Designing a minibinder for a DUF2251 domain-containing protein

The target is a DUF2251 domain-containing protein from Rhodocyclaceae.

Target sequence: MPIHVAAEHSFRVGVPTIIKGPAPNGSYLAVLEDDGESAYFYAMDSSKEQPFQDGVLIYTKDSAEDKPYVAIIGWSPDSKKAILMINGYPNAVFDFETKEGCCRTGYPPMLGPGWSPRGHTWREDMLLHFEEPKKPTPWAGLVDIVTDLCSIDTSIEDHTNALVVETAPATFLENPGKINELFQAAGRNLPEGVKLTFYNHGDRLVLIASRNEFLLKSIVAQRGYQAR

Starting binder, the first template: MFEDLEKILSSPEVVLYKLSLKAAAAYYKSKDNGNKEKNKKKFLETWEEIEEHAKKHGFNIEADDPELQKLKKEFLKLAQ

Folding the sequences together gives this model.
Amino acid sequence: MPIHVAAEHSFRVGVPTIIKGPAPNGSYLAVLEDDGESAYFYAMDSSKEQPFQDGVLIYTKDSAEDKPYVAIIGWSPDSKKAILMINGYPNAVFDFETKEGCCRTGYPPMLGPGWSPRGHTWREDMLLHFEEPKKPTPWAGLVDIVTDLCSIDTSIEDHTNALVVETAPATFLENPGKINELFQAAGRNLPEGVKLTFYNHGDRLVLIASRNEFLLKSIVAQRGYQAR
Amino acid sequence: MFEDLEKILSSPEVVLYKLSLKAAAAYYKSKDNGNKEKNKKKFLETWEEIEEHAKKHGFNIEADDPELQKLKKEFLKLAQ
Repeated sequence: MPIHVAAEHSFRVGVPTIIKGPAPNGSYLAVLEDDGESAYFYAMDSSKEQPFQDGVLIYTKDSAEDKPYVAIIGWSPDSKKAILMINGYPNAVFDFETKEGCCRTGYPPMLGPGWSPRGHTWREDMLLHFEEPKKPTPWAGLVDIVTDLCSIDTSIEDHTNALVVETAPATFLENPGKINELFQAAGRNLPEGVKLTFYNHGDRLVLIASRNEFLLKSIVAQRGYQAR
Repeated sequence: MFEDLEKILSSPEVVLYKLSLKAAAAYYKSKDNGNKEKNKKKFLETWEEIEEHAKKHGFNIEADDPELQKLKKEFLKLAQ
């Protein structure tokens, strides 16, 4: 399992509860608190003079169904990203490395001293950090081709549900046959339903392969990629 | 391990942040036709708590928290 489960706890909306999910390594802690009226998810860092770093609204008592819930607080393999799952559904994510947070309510939008200069609007791309450990992906052959064609200033993010490659365009401008080779290899090596798209990111070229259009659009929007 | 978690969550800075979240939630819900007056009242009550807390602990919201000031200004426009 790619998520380290730090806490798994049953709860009821509006019954005061504190659920602690410490990172397996380092100084980070994620906390779910229902204070009897509202529930919040907190990012805490014990290495800081002020341990409280960010907080997001998960629900208000009057906006949530009165039924049993199970909270899971999990961590990415690097112990730097935390996720809150409620009944198996991702509700919030904190990224302690970039100091960003998001949640389904989107609250707070750019408020006060917390993280997120862009607010806390939900960001599907943050789920990439919690995918299972890498196994052979359906685009492994494409990764091999990209690795062979693009060796300098190329980043390859080979995730379970998306491949994101960003590279300097000089590699392709100086070798126009390599782009054709990549397109032909993509046609032969991509499984059914995987969409391969190209974008610009400043003067860099970005290639994305994904079966999940919502995830693809979220990555594009959040990273500022522009259509070609 | 965070052995002092309840102390941290009850610190004046965190309490102010939590009150700010409650005020923001009340403001945004007051735009919803179904519970408009209830949420306007909740915002005003929460704002009084924010001001009392700030006075007690020496916070200068006007100088140090421009986003919270923006929230109040937007609420006052809505409540006219």

Nothing here is measured: all structures and effects on binding are a model's predictions.

1. Problem: Binder K18, in helix 2, forms a salt bridge with target E33. What does K to F at position 18 do? Solution: Predicted binding is reduced. The ring meets target Y42 and F52, which apparently does not repay the lost charge pair.

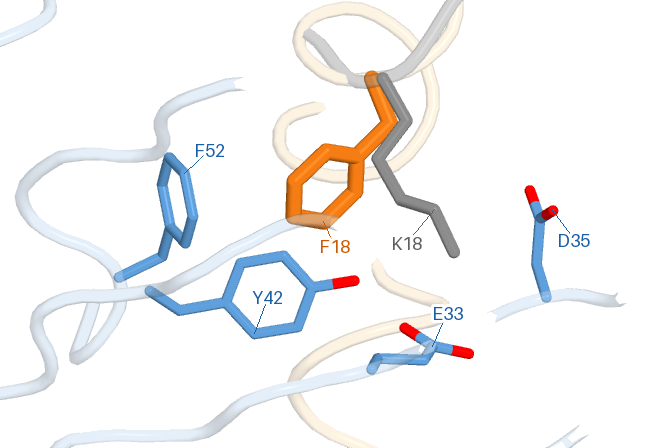
K to F at position 18, with the old side chain gray, the new one orange, and target E33, D35, Y42 and F52 blue. Each close-up shows one of several predicted models, with close polar atoms joined by dashes; a bond that most other predictions lack is treated as absent in the text.

2. Problem: Binder L5, in helix 1, rests against target K20 and V31. How does L to Q at position 5 fare? Solution: The calculation disfavors it. Glutamine keeps target K20 and trades V31 for L29; its polar amide probably suits this greasy patch poorly.

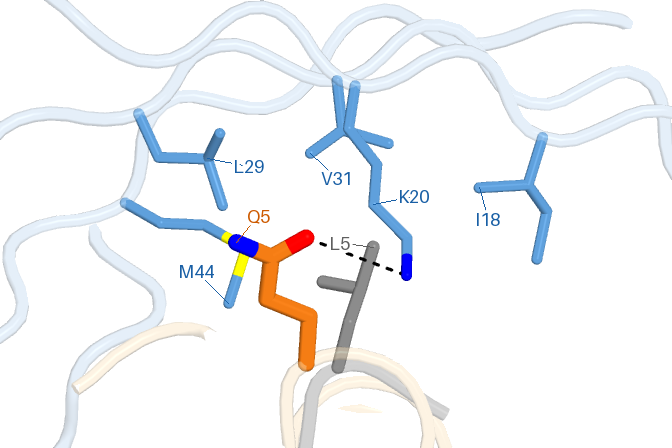
L to Q at position 5, beside target K20, L29 and V31.

3. Problem: Binder Y28, in helix 2, lies against target Y107 and P109. What follows from Y to F at position 28? Solution: Predicted binding is essentially unchanged. The ring keeps target Y107 but loses P109, suggesting that the hydroxyl adds little here.

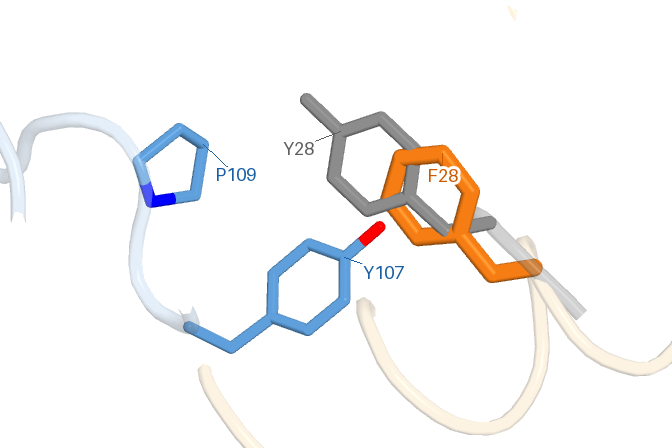
Y to F at position 28, with target Y107 and P109.

4. Problem: Binder N35, in a loop, makes no consistent target contact. Does N to G at position 35 matter? Solution: The design is about level by the score. Glycine makes no consistent contact either, which likely explains the indifference.

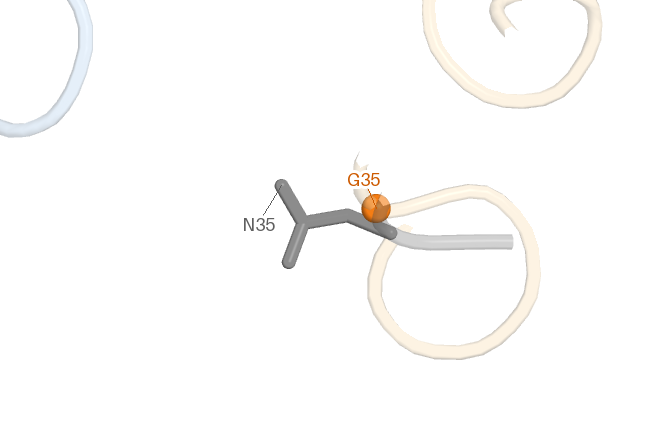
N to G at position 35, with no target residue near enough to draw.

5. Problem: Binder A25, in helix 2, touches target Y107. What comes of A to Q at position 25? Solution: The calculation has no clear preference. The longer side chain reaches target L57 as well as Y107, so there seems to be room here but little to gain.

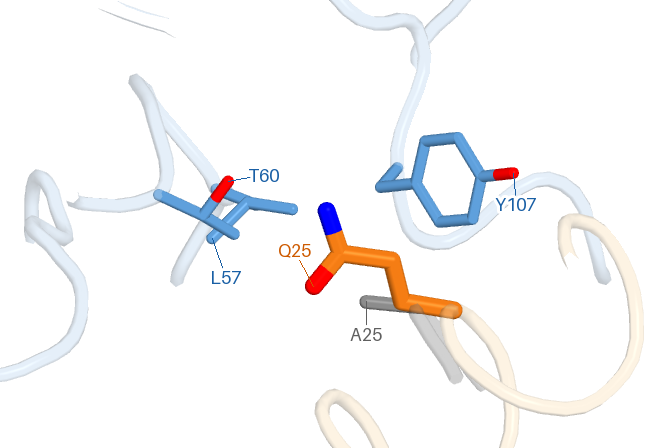
A to Q at position 25, near target L57, T60 and Y107.

6. Problem: Binder L68, in helix 4, only grazes target L111. How does L to K at position 68 compare? Solution: Predicted binding stays about the same. Lysine has no lasting target contact, and the leucine's was probably too marginal to matter.

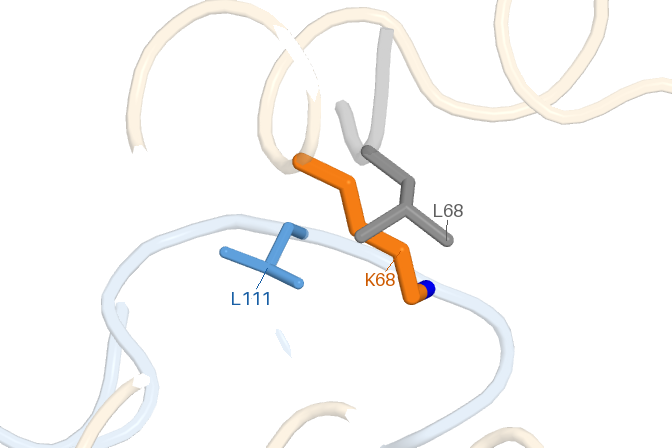
L to K at position 68, with target L111.

7. Problem: Binder K22, in helix 2, forms salt bridges with target D35 and E37 and leans on Y40. What does K to P at position 22 do? Solution: The design is inferior by the score. Proline retains only target Y40. The lost charge pairs may contribute, as may strain from a residue that cannot donate a helical hydrogen bond.

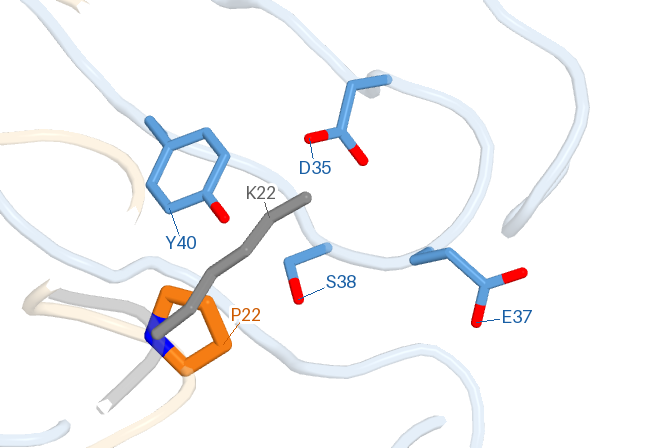
K to P at position 22, beside target D35, E37 and Y40.

8. Problem: Binder F2, in helix 1, contacts target L29, M44, D45 and S46. What is the effect of F to D at position 2? Solution: Predicted binding is roughly unchanged. Aspartate exchanges those contacts for a salt bridge with target K20, and binder K42 pairs with target E37. Either the changes offset each other or the ring contributes little.

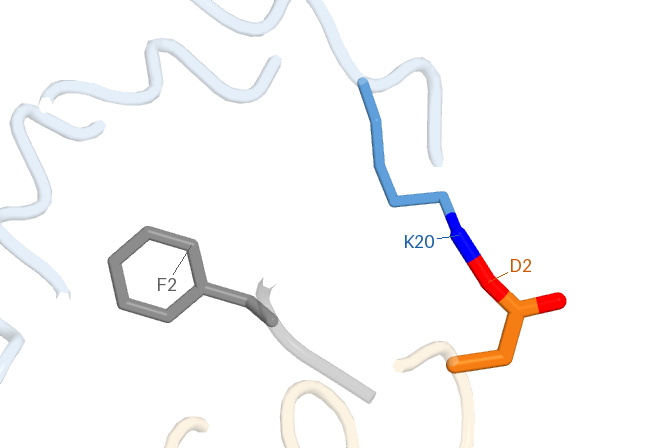
F to D at position 2, with target K20 and the old binder overlaid on the new pose.

9. Problem: The template is still the starting binder, whose K18 pairs with target E33. How does K to N at position 18 fare? Solution: It is disfavored by the calculation. Asparagine hydrogen-bonds to target Y42, but this short, neutral side chain appears to be a poor substitute for the salt bridge.

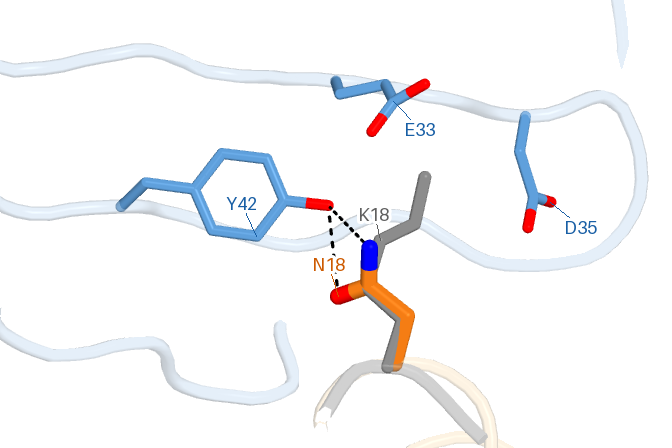
K to N at position 18, near target E33, D35 and Y42.

10. Problem: Binder Y17, in helix 2, touches target F52, G55 and P113 and hydrogen-bonds to the G55 backbone. What follows from Y to K at position 17? Solution: Predicted binding is greatly improved, and this design becomes the template. Lysine lies along target Q50 and F52, and the binder shifts. Its E6 gains a salt bridge with target K20, its L9 also meets that lysine, and its L5 moves from target V31 to L29. Removing the ring plausibly allows a better overall seating.

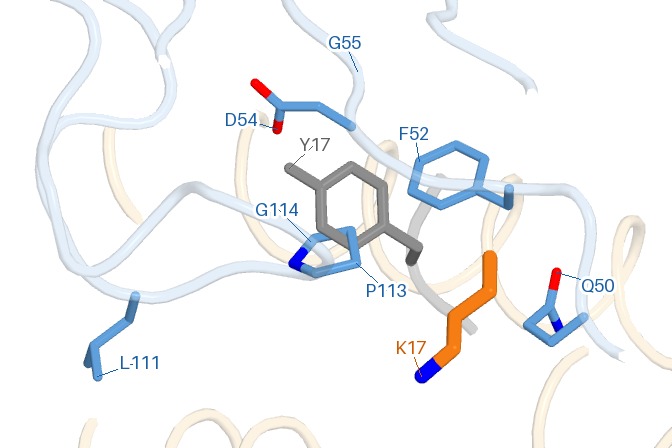
Y to K at position 17, among target Q50, F52, G55 and P113.

11. Problem: In this template, binder K18 pairs with target E33 and touches Y42. What does K to F at position 18 do here? Solution: The design is far inferior by the score. The model cannot place the binder reliably, so no new contacts can be read. The result fits a need for the salt bridge.

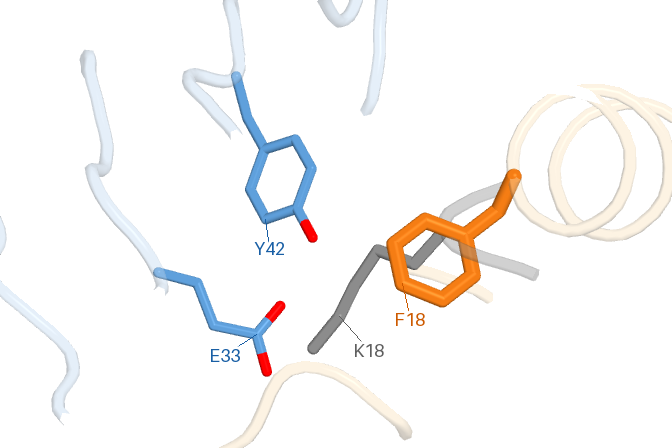
K to F at position 18, with target E33 and Y42.

12. Problem: Binder K22 now touches target D35 and Y40, with a salt bridge to the former. How does K to V at position 22 compare? Solution: Predicted binding is about unchanged, and the template stays. Valine keeps only target Y40, while binder V14 and L21 gain target M44 and F52, respectively. This salt bridge seems dispensable, perhaps because packing elsewhere compensates.

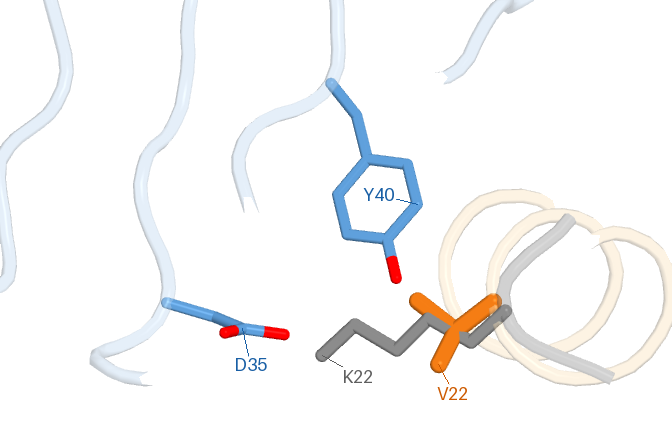
K to V at position 22, beside target D35 and Y40.

13. Problem: Binder L21, in helix 2, nestles among target Y40, Y42, G55, P108 and P113. What comes of L to A at position 21? Solution: The calculation disfavors this replacement. Alanine reaches only target P108, and the binder moves, parting its E6 and L9 from target K20. A methyl group probably underfills this hydrophobic site.

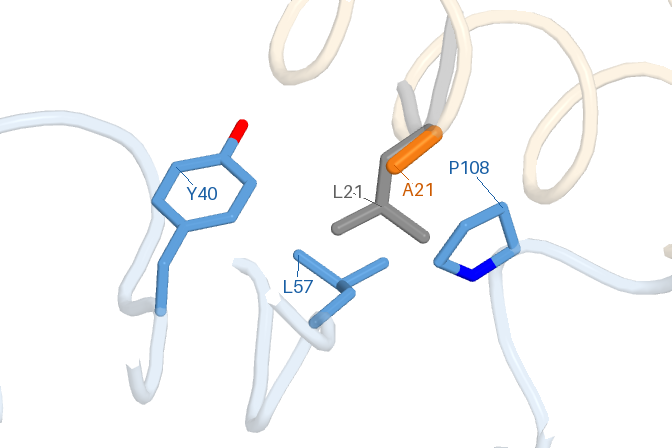
L to A at position 21, with target Y40, L57 and P108 and the old binder overlaid on the new pose.

14. Problem: Binder A24, in helix 2, just brushes target P108, L111 and G112. What is the effect of A to F at position 24? Solution: The design is superior by the score and becomes the template. The ring settles against target P108, M110 and L111, likely covering a nonpolar loop surface that alanine hardly reaches. Binder K18 and L21 also gain contact with target F52.

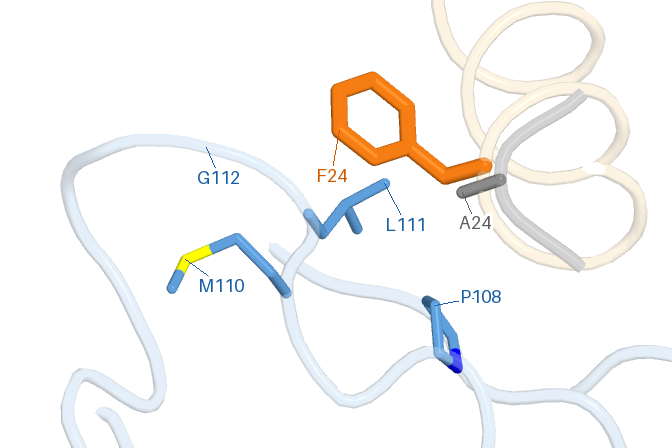
A to F at position 24, with target P108, M110, L111 and G112.

15. Problem: Binder K17 lies along target Q50 and F52. With binder F24 present, how does K to Y at position 17 fare? Solution: Predicted binding is sharply reduced. Tyrosine touches target F52, G55, L111, P113 and G114 and hydrogen-bonds to D54 and the G55 backbone. Yet the binder shifts, and its E6 and L9 lose target K20. Richer local contacts apparently come at the cost of the overall fit.

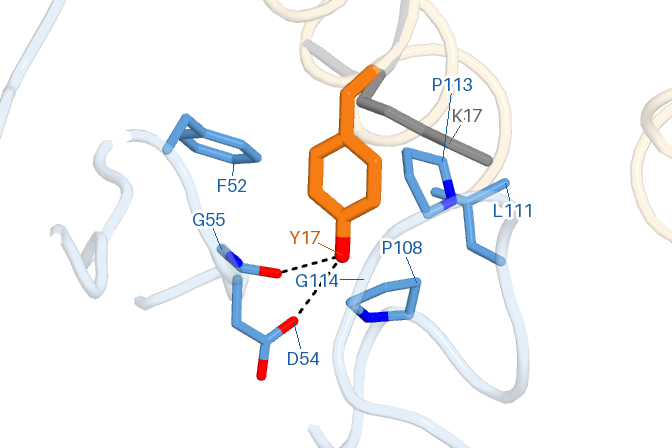
K to Y at position 17, with target F52, D54, G55 and P113 and the old binder overlaid on the new pose.

16. Problem: Binder L21 now contacts target Y40, Y42, F52, G55, P108 and L111. What does L to Y at position 21 do? Solution: The calculation strongly disfavors it. Tyrosine hydrogen-bonds to the target G55 backbone but loses Y42 and L111, and binder E6 and L9 leave target K20 as the pose changes. The ring is probably too bulky for this site.

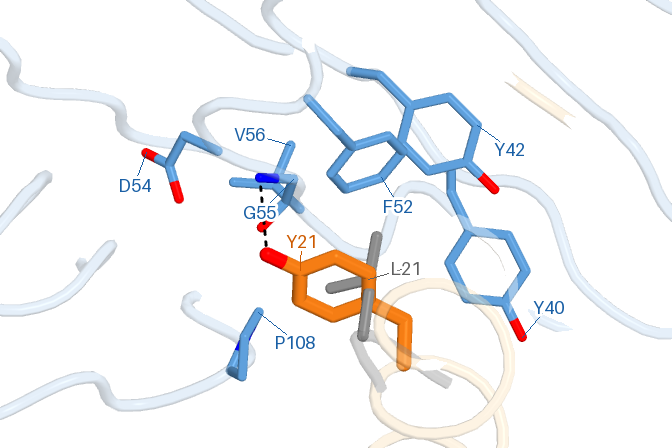
L to Y at position 21, among target Y40, Y42, F52, G55 and P108.

17. Problem: Binder K22 still pairs with target D35 and leans on Y40. What follows from K to M at position 22? Solution: By the score, the design is far inferior. Methionine only skims those residues, and the binder shifts, losing helix 1 contacts with target K20. Since valine also removes the charge and is tolerated in an earlier template, the local contacts do not explain so large a drop.

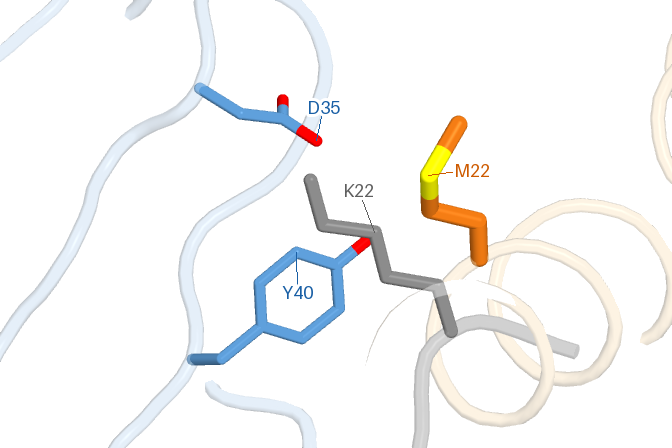
K to M at position 22, near target D35 and Y40.

The best is design 14, which carries Y to K at position 17 and A to F at position 24. Its predicted binding is greatly improved over the start, and its interface is modelled with confidence.

Final sequence: MFEDLEKILSSPEVVLKKLSLKAFAAYYKSKDNGNKEKNKKKFLETWEEIEEHAKKHGFNIEADDPELQKLKKEFLKLAQ

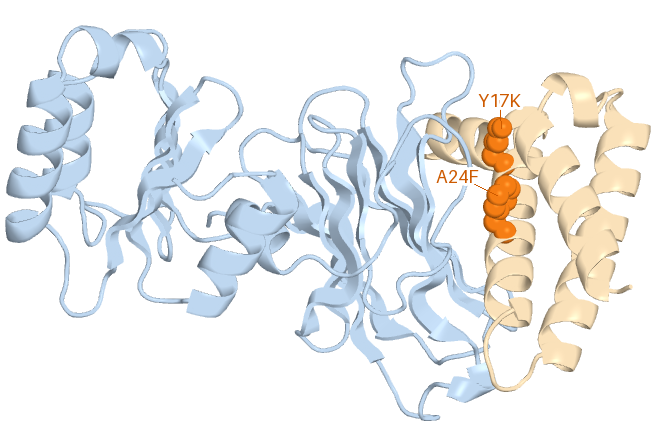
The whole final complex, with the target pale blue, the binder pale orange, and the changed binder side chains K17 and F24 as orange spheres.

The predictions favor an interface carried by binder helix 2. Position 21 calls for a medium hydrophobic side chain, such as leucine, amid target Y40, Y42, F52 and P108. Position 24 benefits from a large nonpolar one against target P108, M110 and L111. Lysine is preferred at position 18, opposite target E33, and over tyrosine at position 17, along target Q50 and F52. In helix 1, leucine is favored over glutamine at position 5, and the better poses bring binder E6 and L9 to target K20. Position 22 accepts lysine or, in the one template tested, valine.

The predictions argue against tyrosine at binder positions 17 and 21, alanine at 21, losing the charge at 18, and proline or methionine at 22. The replacements tried at positions 2, 25, 28, 35 and 68 make little computed difference.